Side-chain swaps in an antibody Fv designed against FliT

The target was the flagellar protein FliT from Psychromonas.

Target sequence: MNNIKAKLEQIFEFEKELNILLDEEDYESFKQQQDLFAAQLKDFLKKYSQAELNEEITQLKRLDDLVEKLRERADIDAKKLKAQSLKMQRNKSKINAYK

Starting Fv, with VH and VL each numbered sequentially: VH: EVQLVESGGGLVQPGGSLRLSCAASGFSFRVYSMNWVRQAPGKGLEWVGEIQRPVDGYTTHYAESVKGRFTISRDDSKNSLYLQMNSLKTEDTAVYYCARAVQDSNPRGYIYRYFDPWGQGTTVTVSS VL: DIVMTQTPLSLSVTPGQPASISCKSSQSLVDSDGVTHLNWVLQKPGQSPQRLIYEVSNRFSGVPDRFSGSGSGTDFTLKISRVEAEDVGVYYCMQTLDGYTFGQGTKLEIK

Here is the predicted structure of the unmutated complex.
């Protein structure tokens, strides 16, 4: 299979799906799919020659930017989830104090 | 909660057709590969086939015993997996399970796979 | 296709005693990254199958530590150090390297 453009398009679609998982707040699926995405990207970069990759350098730079933005987004969402959990725990403690 | 619920099982004559459904809930169905596994009465588990995700092109693979007779499809807008069974044989009599394939990362960062969850199963009986 | 062969197919164990189940594959289950794609699955009476062990020896969350897996390449073993009544069921090894294939199953009974 020497259709580097088709494989690259699949990787872009996968990146879109990762963002949708964050939109849906499905963090369990997001973590599992993020690990798969990293593995598929690694295999893609190993499968094609440097010359083939250089012909797609503009799209690879765009992908790198998208991946970085996705990671920043995931970090923000993880911090928000942790803050919500701590707030719930404090409210339960206040209720228990009345007992 | 993550759930899979099969339906559509029943009694059918040899040579007949039947369509099974699997309804998914509690997770993002479209990002997982899905599988059918069957278990004949008193027998072990037999993998029937898989359908991959939209991003992987919906690629299907089948066990040799069902190839050409069974077709797996999915409707991601309905969170549903289907098994179309044609030219049914008595040896197709089984409980049919749907299962979600999960790919996860070990501590070394390498991918491993497993099925979770499994549905409760739906019974298909092929008998004259 | 990868063939998975389990022995014994049936095992009757006195409560508190150990149990051992062997699984052999027709070819190595080790991929190019060194991951061994061998899982164990349990089906309790009247229930759907459930995950037990992944990558030879790793227990899923909620699986008691009396379950242990070992092996390499083509030869694998599942051990239960002290069988309990709740361990009754059929145990399957499962390869996930190339498609999916189950062993025939090993039925564990008490007494």
């Amino acid at each position: 299979m020497n259709n580097i453009k088709a494989k690259l398009e699949q990787i872009f679609e996968f990146e879109k799906e990762l963002n949708i998982l964050l939109d849906e707040e499905d963090y369990e699926s997001f973590k599992q799919q993020q690990d798969l995405f990293a593995a598929q990207l690694k295999d893609f970069l190993k499968k094609y020659s440097q010359a083939e990759l250089n012909e797609e350098i503009t799209q690879l730079k765009r992908l790198d930017d998208l991946v970085e933005k996705l990671r920043e987004r995931a970090d923000i969402d993880a911090k928000k989830l942790k803050a919500q959990s701590l707030k719930m725990q404090r409210n339960k403690s206040k209720i228990n104090a009345y007992k | 909660e993550v759930q899979l619920v099969e339906s559509g099982g029943g009694l059918v004559q040899p040579g007949g057709s039947l369509r099974l459904s699997c309804a998914a809930s509690g997770f993002s169905f479209r990002v997982y590969s899905m599988n059918w596994v069957r278990q004949a009465p008193g027998k072990g588990l037999e993998w029937v086939g898989e359908i991959q995700r939209p991003v992987d092109g919906y690629t299907t693979h089948y066990a040799e015993s069902v190839k050409g007779r069974f077709t797996i499809s999915r409707d991601d807008s309905k969170n549903s997996l289907y098994l179309q069974m044609n030219s049914l044989k008595t040896e197709d009599t089984a409980v049919y399970y749907c299962a979600r394939a999960v790919q996860d990362s070990n501590p070394r960062g390498y991918i491993y796979r497993y099925f979770d969850p499994w549905g409760q199963g739906t019974t298909v009986t092929v008998s004259s | 296709d990868i063939v998975m062969t389990q022995t014994p197919l049936s095992l009757s164990v006195t409560p508190g005693q150990p149990a051992s189940i062997s699984c052999k594959s027709s070819q190595s289950l080790v991929d190019s990254d060194g991951v061994t794609h061998l899982n164990w699955v349990l089906q309790k009476p009247g229930q759907s199958p459930q995950r037990l062990i992944y990558e030879v020896s790793n227990r899923f969350s909620g699986v008691p530590d009396r379950f242990s897996g070992s092996g390499s390449g083509t030869d694998f073993t599942l051990k239960i150090s002290r069988v309990e009544a709740e361990d009754v069921g059929v145990y399957y090894c499962m390869q996930t390297l190339d498609g999916y294939t189950f062993g025939q199953g090993t039925k564990l009974e008490i007494k």

Every structure and binding outcome here came from computation, not measurement.

(1) When VH S28N was introduced into the starting design, predicted binding improved greatly. With serine at this CDR-H1 position, the Fv could not be placed reliably on FliT. With asparagine it took a defined pose, in which VH N28 hydrogen-bonded to target D26 in a loop. The longer amide side chain may have supplied an anchor that serine could not. This mutant became the working design.

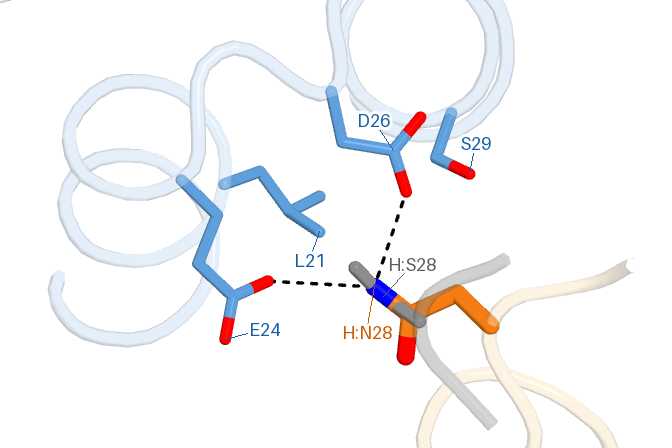
VH S28N near target L21, E24, D26 and S29, with the old side chain gray, the new one orange and target residues blue. Dashes in these pictures mark polar contacts in a single prediction; only those that persist from model to model count as bonds in the text.

(2) The next swap was VH R30V, and the verdict was a large predicted loss. In CDR-H1, the arginine had rested against target E17 and formed salt bridges with both E17 and E24. Valine is short and uncharged and can make neither bridge, which probably explains why the mutant had no dependable pose. Arginine stayed.

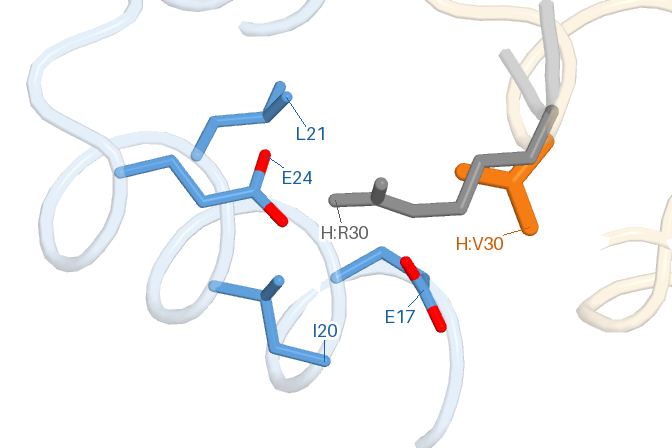
VH R30V beside target E17, I20, L21 and E24.

(3) Once VH R30Y was in the sequence, predicted affinity was far lower than the working design's. Tyrosine offered bulk and a hydroxyl group but no positive charge for target E17 and E24, and no convincing pose emerged. Size alone apparently could not replace the salt bridges.

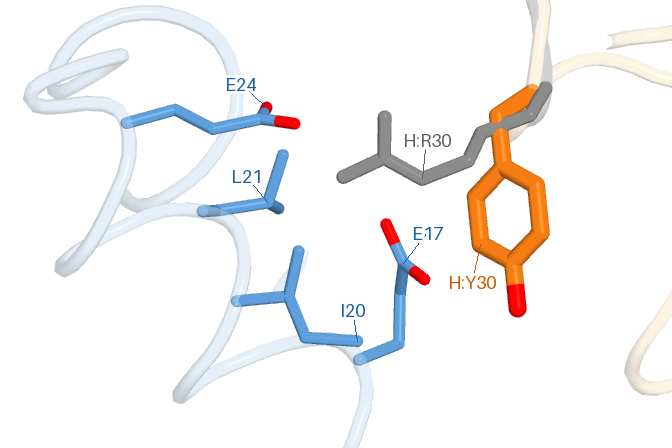
VH R30Y laid onto the working design's pose, with target E17, I20, L21 and E24.

(4) VH R30H was worth a look because it severely impaired predicted binding, leaving the Fv's placement uncertain. Histidine can donate hydrogen bonds, but it is shorter than arginine and mostly uncharged at neutral pH. It was presumably ill suited to spanning target E17 and E24.

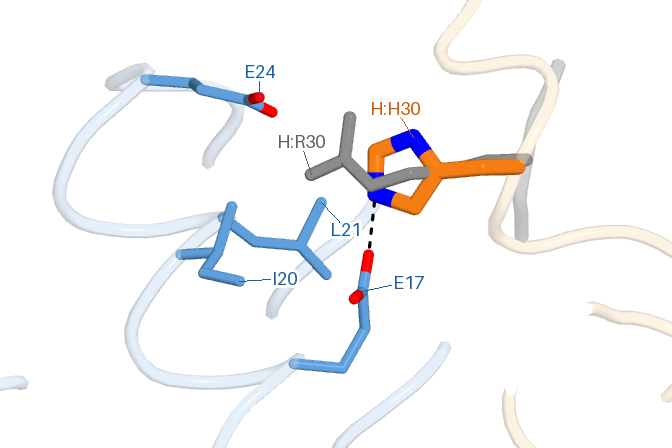
VH R30H with target E17, I20, L21 and E24.

(5) Introducing VH S105E lowered predicted binding sharply. The serine, in CDR-H3, had only grazed target D35, and the glutamate mutant had no reliable pose. A likely cause was repulsion between the new carboxylate and that aspartate. The swap was dropped.

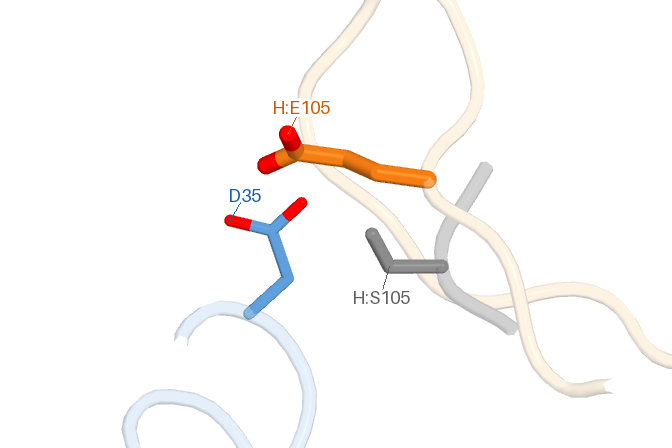
VH S105E next to target D35.

(6) When VH R30K was introduced into the working design, predicted binding was greatly weakened. Lysine kept the positive charge, yet the complex lost its well-defined arrangement. Bridging target E17 and E24 therefore seemed to require arginine's longer reach and its broad guanidinium group, which can donate hydrogen bonds in several directions. VH R30 was retained.

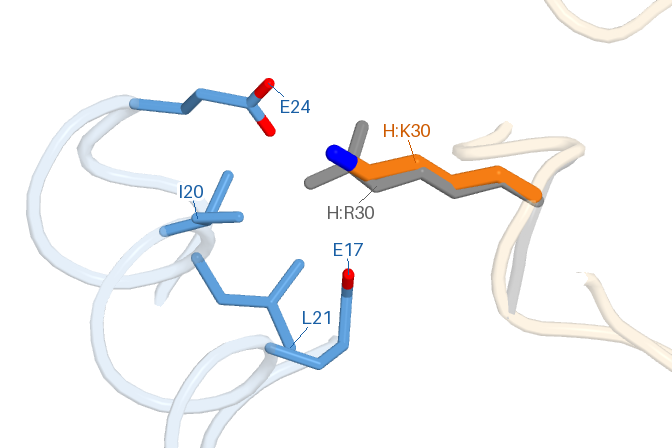
VH R30K laid onto the working design's pose, near target E17, I20, L21 and E24.

(7) For VH S105V, the verdict was a predicted gain. Where serine had scarcely reached target D35, valine packed against both D35 and A39, one helical turn apart. Its small, branched side chain probably covered this patch without bringing a negative charge toward the aspartate. The swap joined VH S28N in the working design.

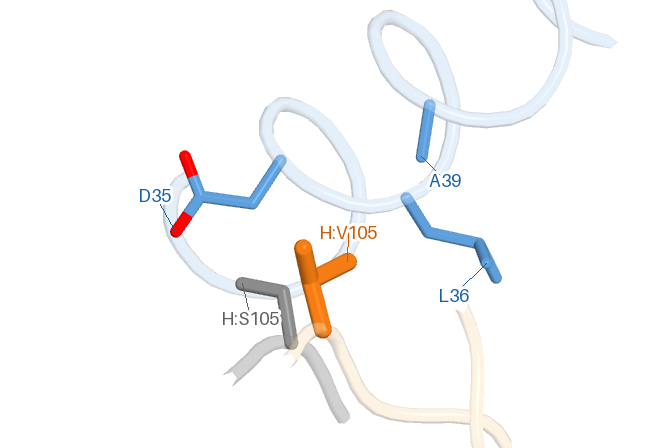
VH S105V with target D35, L36 and A39.

(8) With VH I111Y in the sequence, predicted affinity was far lower. The CDR-H3 isoleucine had lain against target L36, A39 and Q40. Tyrosine kept those contacts and added hydrogen bonds to the backbone of L36 and Q40, while VH V105 gained contact with target L36. These contacts did not explain the loss, although the larger ring may have fitted less comfortably. Isoleucine stayed.

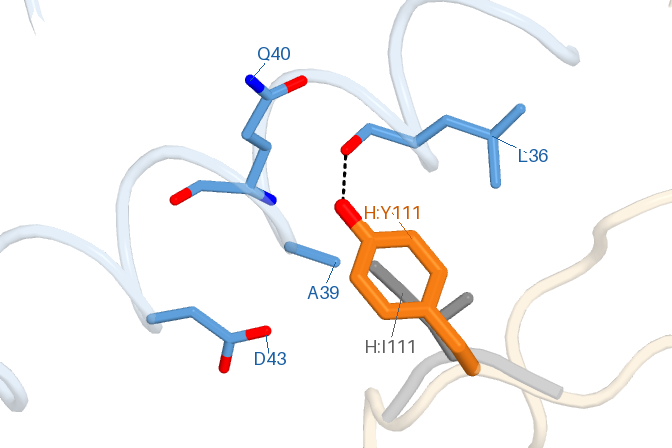
VH I111Y beside target L36, A39, Q40 and D43.

(9) VH R53Y merited a look because it impaired predicted binding. The CDR-H2 arginine had leaned on target F14 and hydrogen-bonded to Q33, whereas tyrosine made no lasting contact. A new hydrogen bond between VH D56 and target Q10 apparently did not compensate. A long, flexible side chain with a polar tip seemed to suit this site better than a rigid ring.

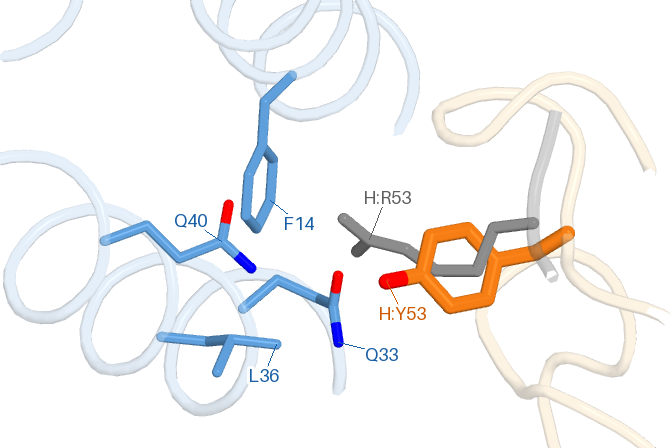
VH R53Y with target F14, Q33, L36 and Q40.

(10) Introducing VH V31E together with VH R53Q lowered predicted binding greatly and left no trustworthy pose. The CDR-H1 valine had nestled against target E17, L21 and Q33, and the arginine had engaged F14 and Q33. Adding a negative charge and removing a positive one near an acidic surface was plausibly unfavorable, but neither swap was tested alone. Both were discarded.

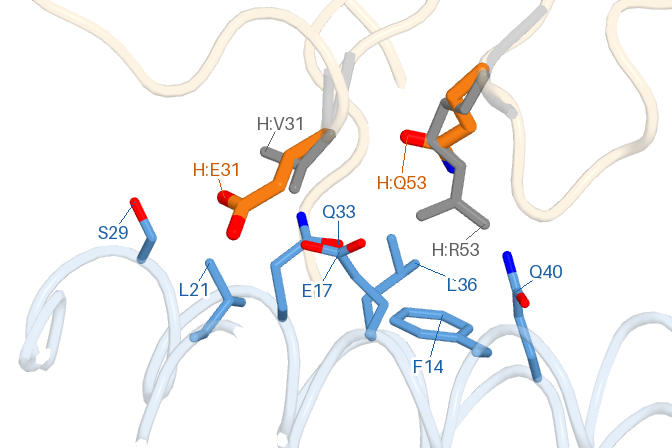
VH V31E and VH R53Q laid onto the working design's pose, with target residues including F14, E17, L21 and Q33.

(11) When VH N28R was introduced, predicted binding weakened. Arginine exchanged the hydrogen bond to target D26 for salt bridges with E17 and E24 and packing against L21. Meanwhile, VH R30 lost its bridge to target E24, VH R53 its hydrogen bond to Q33, and VH V55 its contact with E17. The new arginine seemed to compete for partners that were already engaged, and asparagine remained.

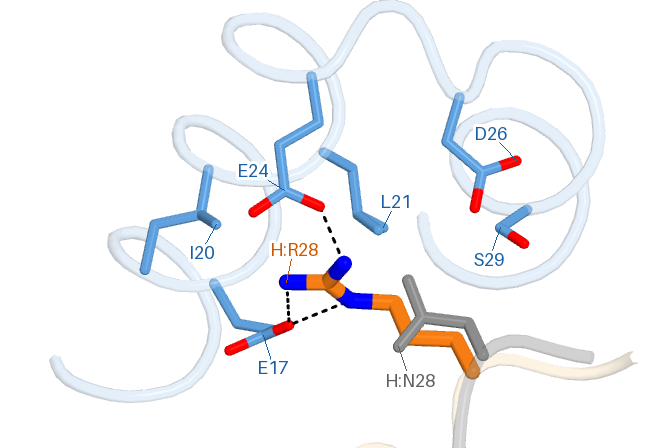
VH N28R among target E17, L21, E24 and D26.

(12) For VH D56S, the predicted verdict was neutral. Aspartate and serine alike only brushed target Q10, suggesting that this CDR-H2 position lay at the rim of the interface and contributed little. The working design kept its aspartate.

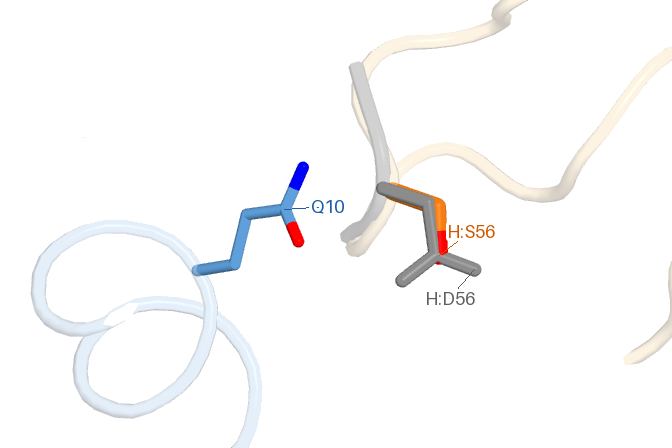
VH D56S near target Q10.

(13) Once VH Q103Y and VL D33K were in the sequence, predicted affinity was about the same. In CDR-H3, tyrosine preserved glutamine's backbone hydrogen bond to target Q32 and its packing against L36. In CDR-L1, the aspartate had formed a salt bridge with target K46 while lying near the like-charged D43, whereas lysine packed against D43 and bridged to it instead. This may have been an even trade, though the two swaps could also have offset each other. Neither was carried forward.

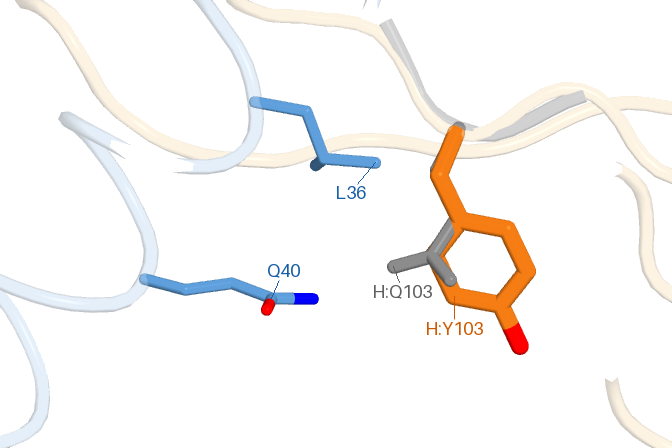
VH Q103Y with target L36 and Q40.

(14) VH A101V deserved a look because it hardly moved predicted binding. Neither alanine nor valine made persistent contact with FliT from this CDR-H3 position, so the added bulk presumably had nothing on the target to engage. Alanine was retained.

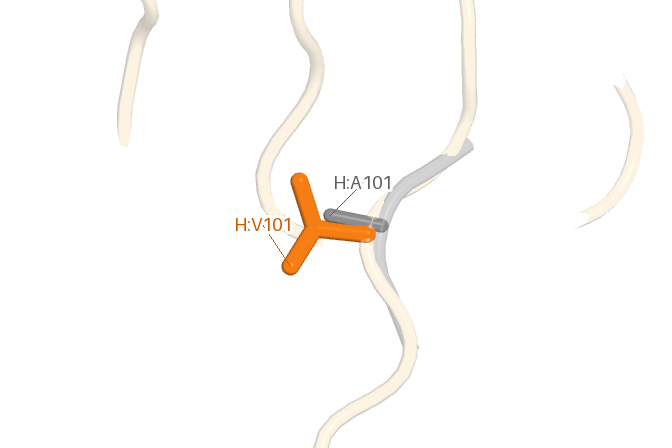
VH A101V, with no target residue close enough to be drawn.

(15) Introducing VH Q103I with VL D31N lowered predicted binding. Isoleucine maintained the backbone hydrogen bond to target Q32 and the contact with L36, and VL position 31, in CDR-L1, held no stable target contact before or after. The differences lay elsewhere: VH Y110 lost its packing against target K42, and VL D33 lost both its salt bridge to K46 and its unfavorable closeness to D43. The loops may have shifted, but the effect could not be assigned to either swap. Both were dropped.

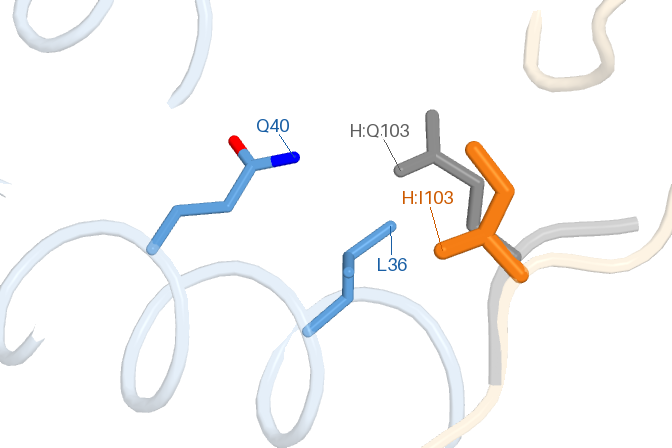
VH Q103I beside target L36 and Q40.

(16) When VH V31I and VH P54R were introduced together, predicted binding improved. Isoleucine kept valine's contacts with target E17 and Q33 but not the one with L21. In CDR-H2, proline had made no consistent contact, whereas arginine formed salt bridges with target E13 and E17. Those bridges were a plausible source of the gain, although no mutant separated the two swaps. Both were kept.

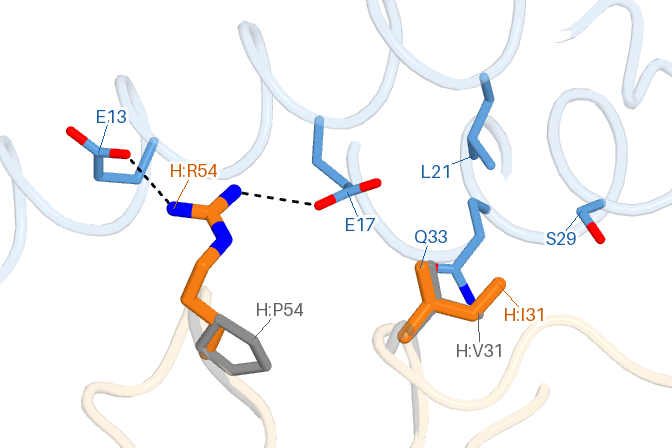
VH V31I and VH P54R with target E13, E17, L21, S29 and Q33.

The best design overall carried VH S28N, V31I, P54R and S105V, with VL unchanged. It ranked far above the starting design in predicted binding, and its interface was modelled with confidence.

Final Fv: VH: EVQLVESGGGLVQPGGSLRLSCAASGFNFRIYSMNWVRQAPGKGLEWVGEIQRRVDGYTTHYAESVKGRFTISRDDSKNSLYLQMNSLKTEDTAVYYCARAVQDVNPRGYIYRYFDPWGQGTTVTVSS VL: DIVMTQTPLSLSVTPGQPASISCKSSQSLVDSDGVTHLNWVLQKPGQSPQRLIYEVSNRFSGVPDRFSGSGSGTDFTLKISRVEAEDVGVYYCMQTLDGYTFGQGTKLEIK

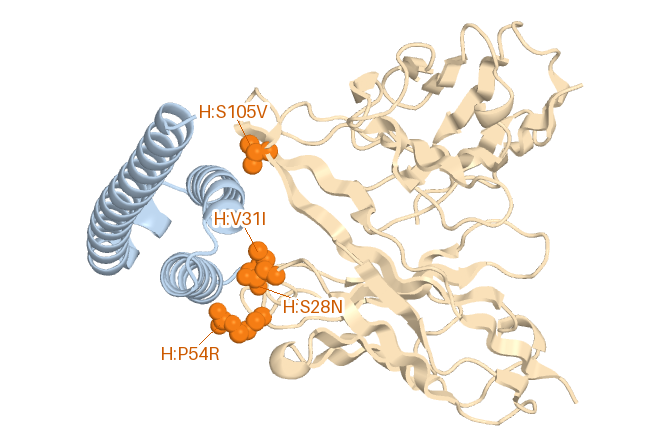
The whole final complex, with FliT pale blue, the Fv pale orange and the side chains that differ from the start as orange spheres.

The predictions favored a binder that met FliT's acidic stretch of E13, E17 and E24 with well-placed arginines. VH position 30 accepted none of the replacements tried, not even lysine, and arginine at VH 54 was favored in company with isoleucine at VH 31. Nearby, the preferred residues were asparagine at VH 28, for target D26, and arginine at VH 53, for target F14 and Q33. VH V55 added packing against target E13, F14 and E17.

Along the target helix from Q32 to K46, the predictions favored branched aliphatic side chains: valine at VH 105 against D35 and A39, and isoleucine at VH 111 against L36, A39 and Q40. Support came from backbone hydrogen bonds between VH Q103 and target Q32 and between VH G109 and target K42, from VH Y110 against K42, and from the salt bridge between VL D33 and target K46. The predictions argued against glutamate at VH 105, tyrosine at VH 53 or 111, a competing arginine at VH 28, and the pairs VH V31E with VH R53Q and VH Q103I with VL D31N.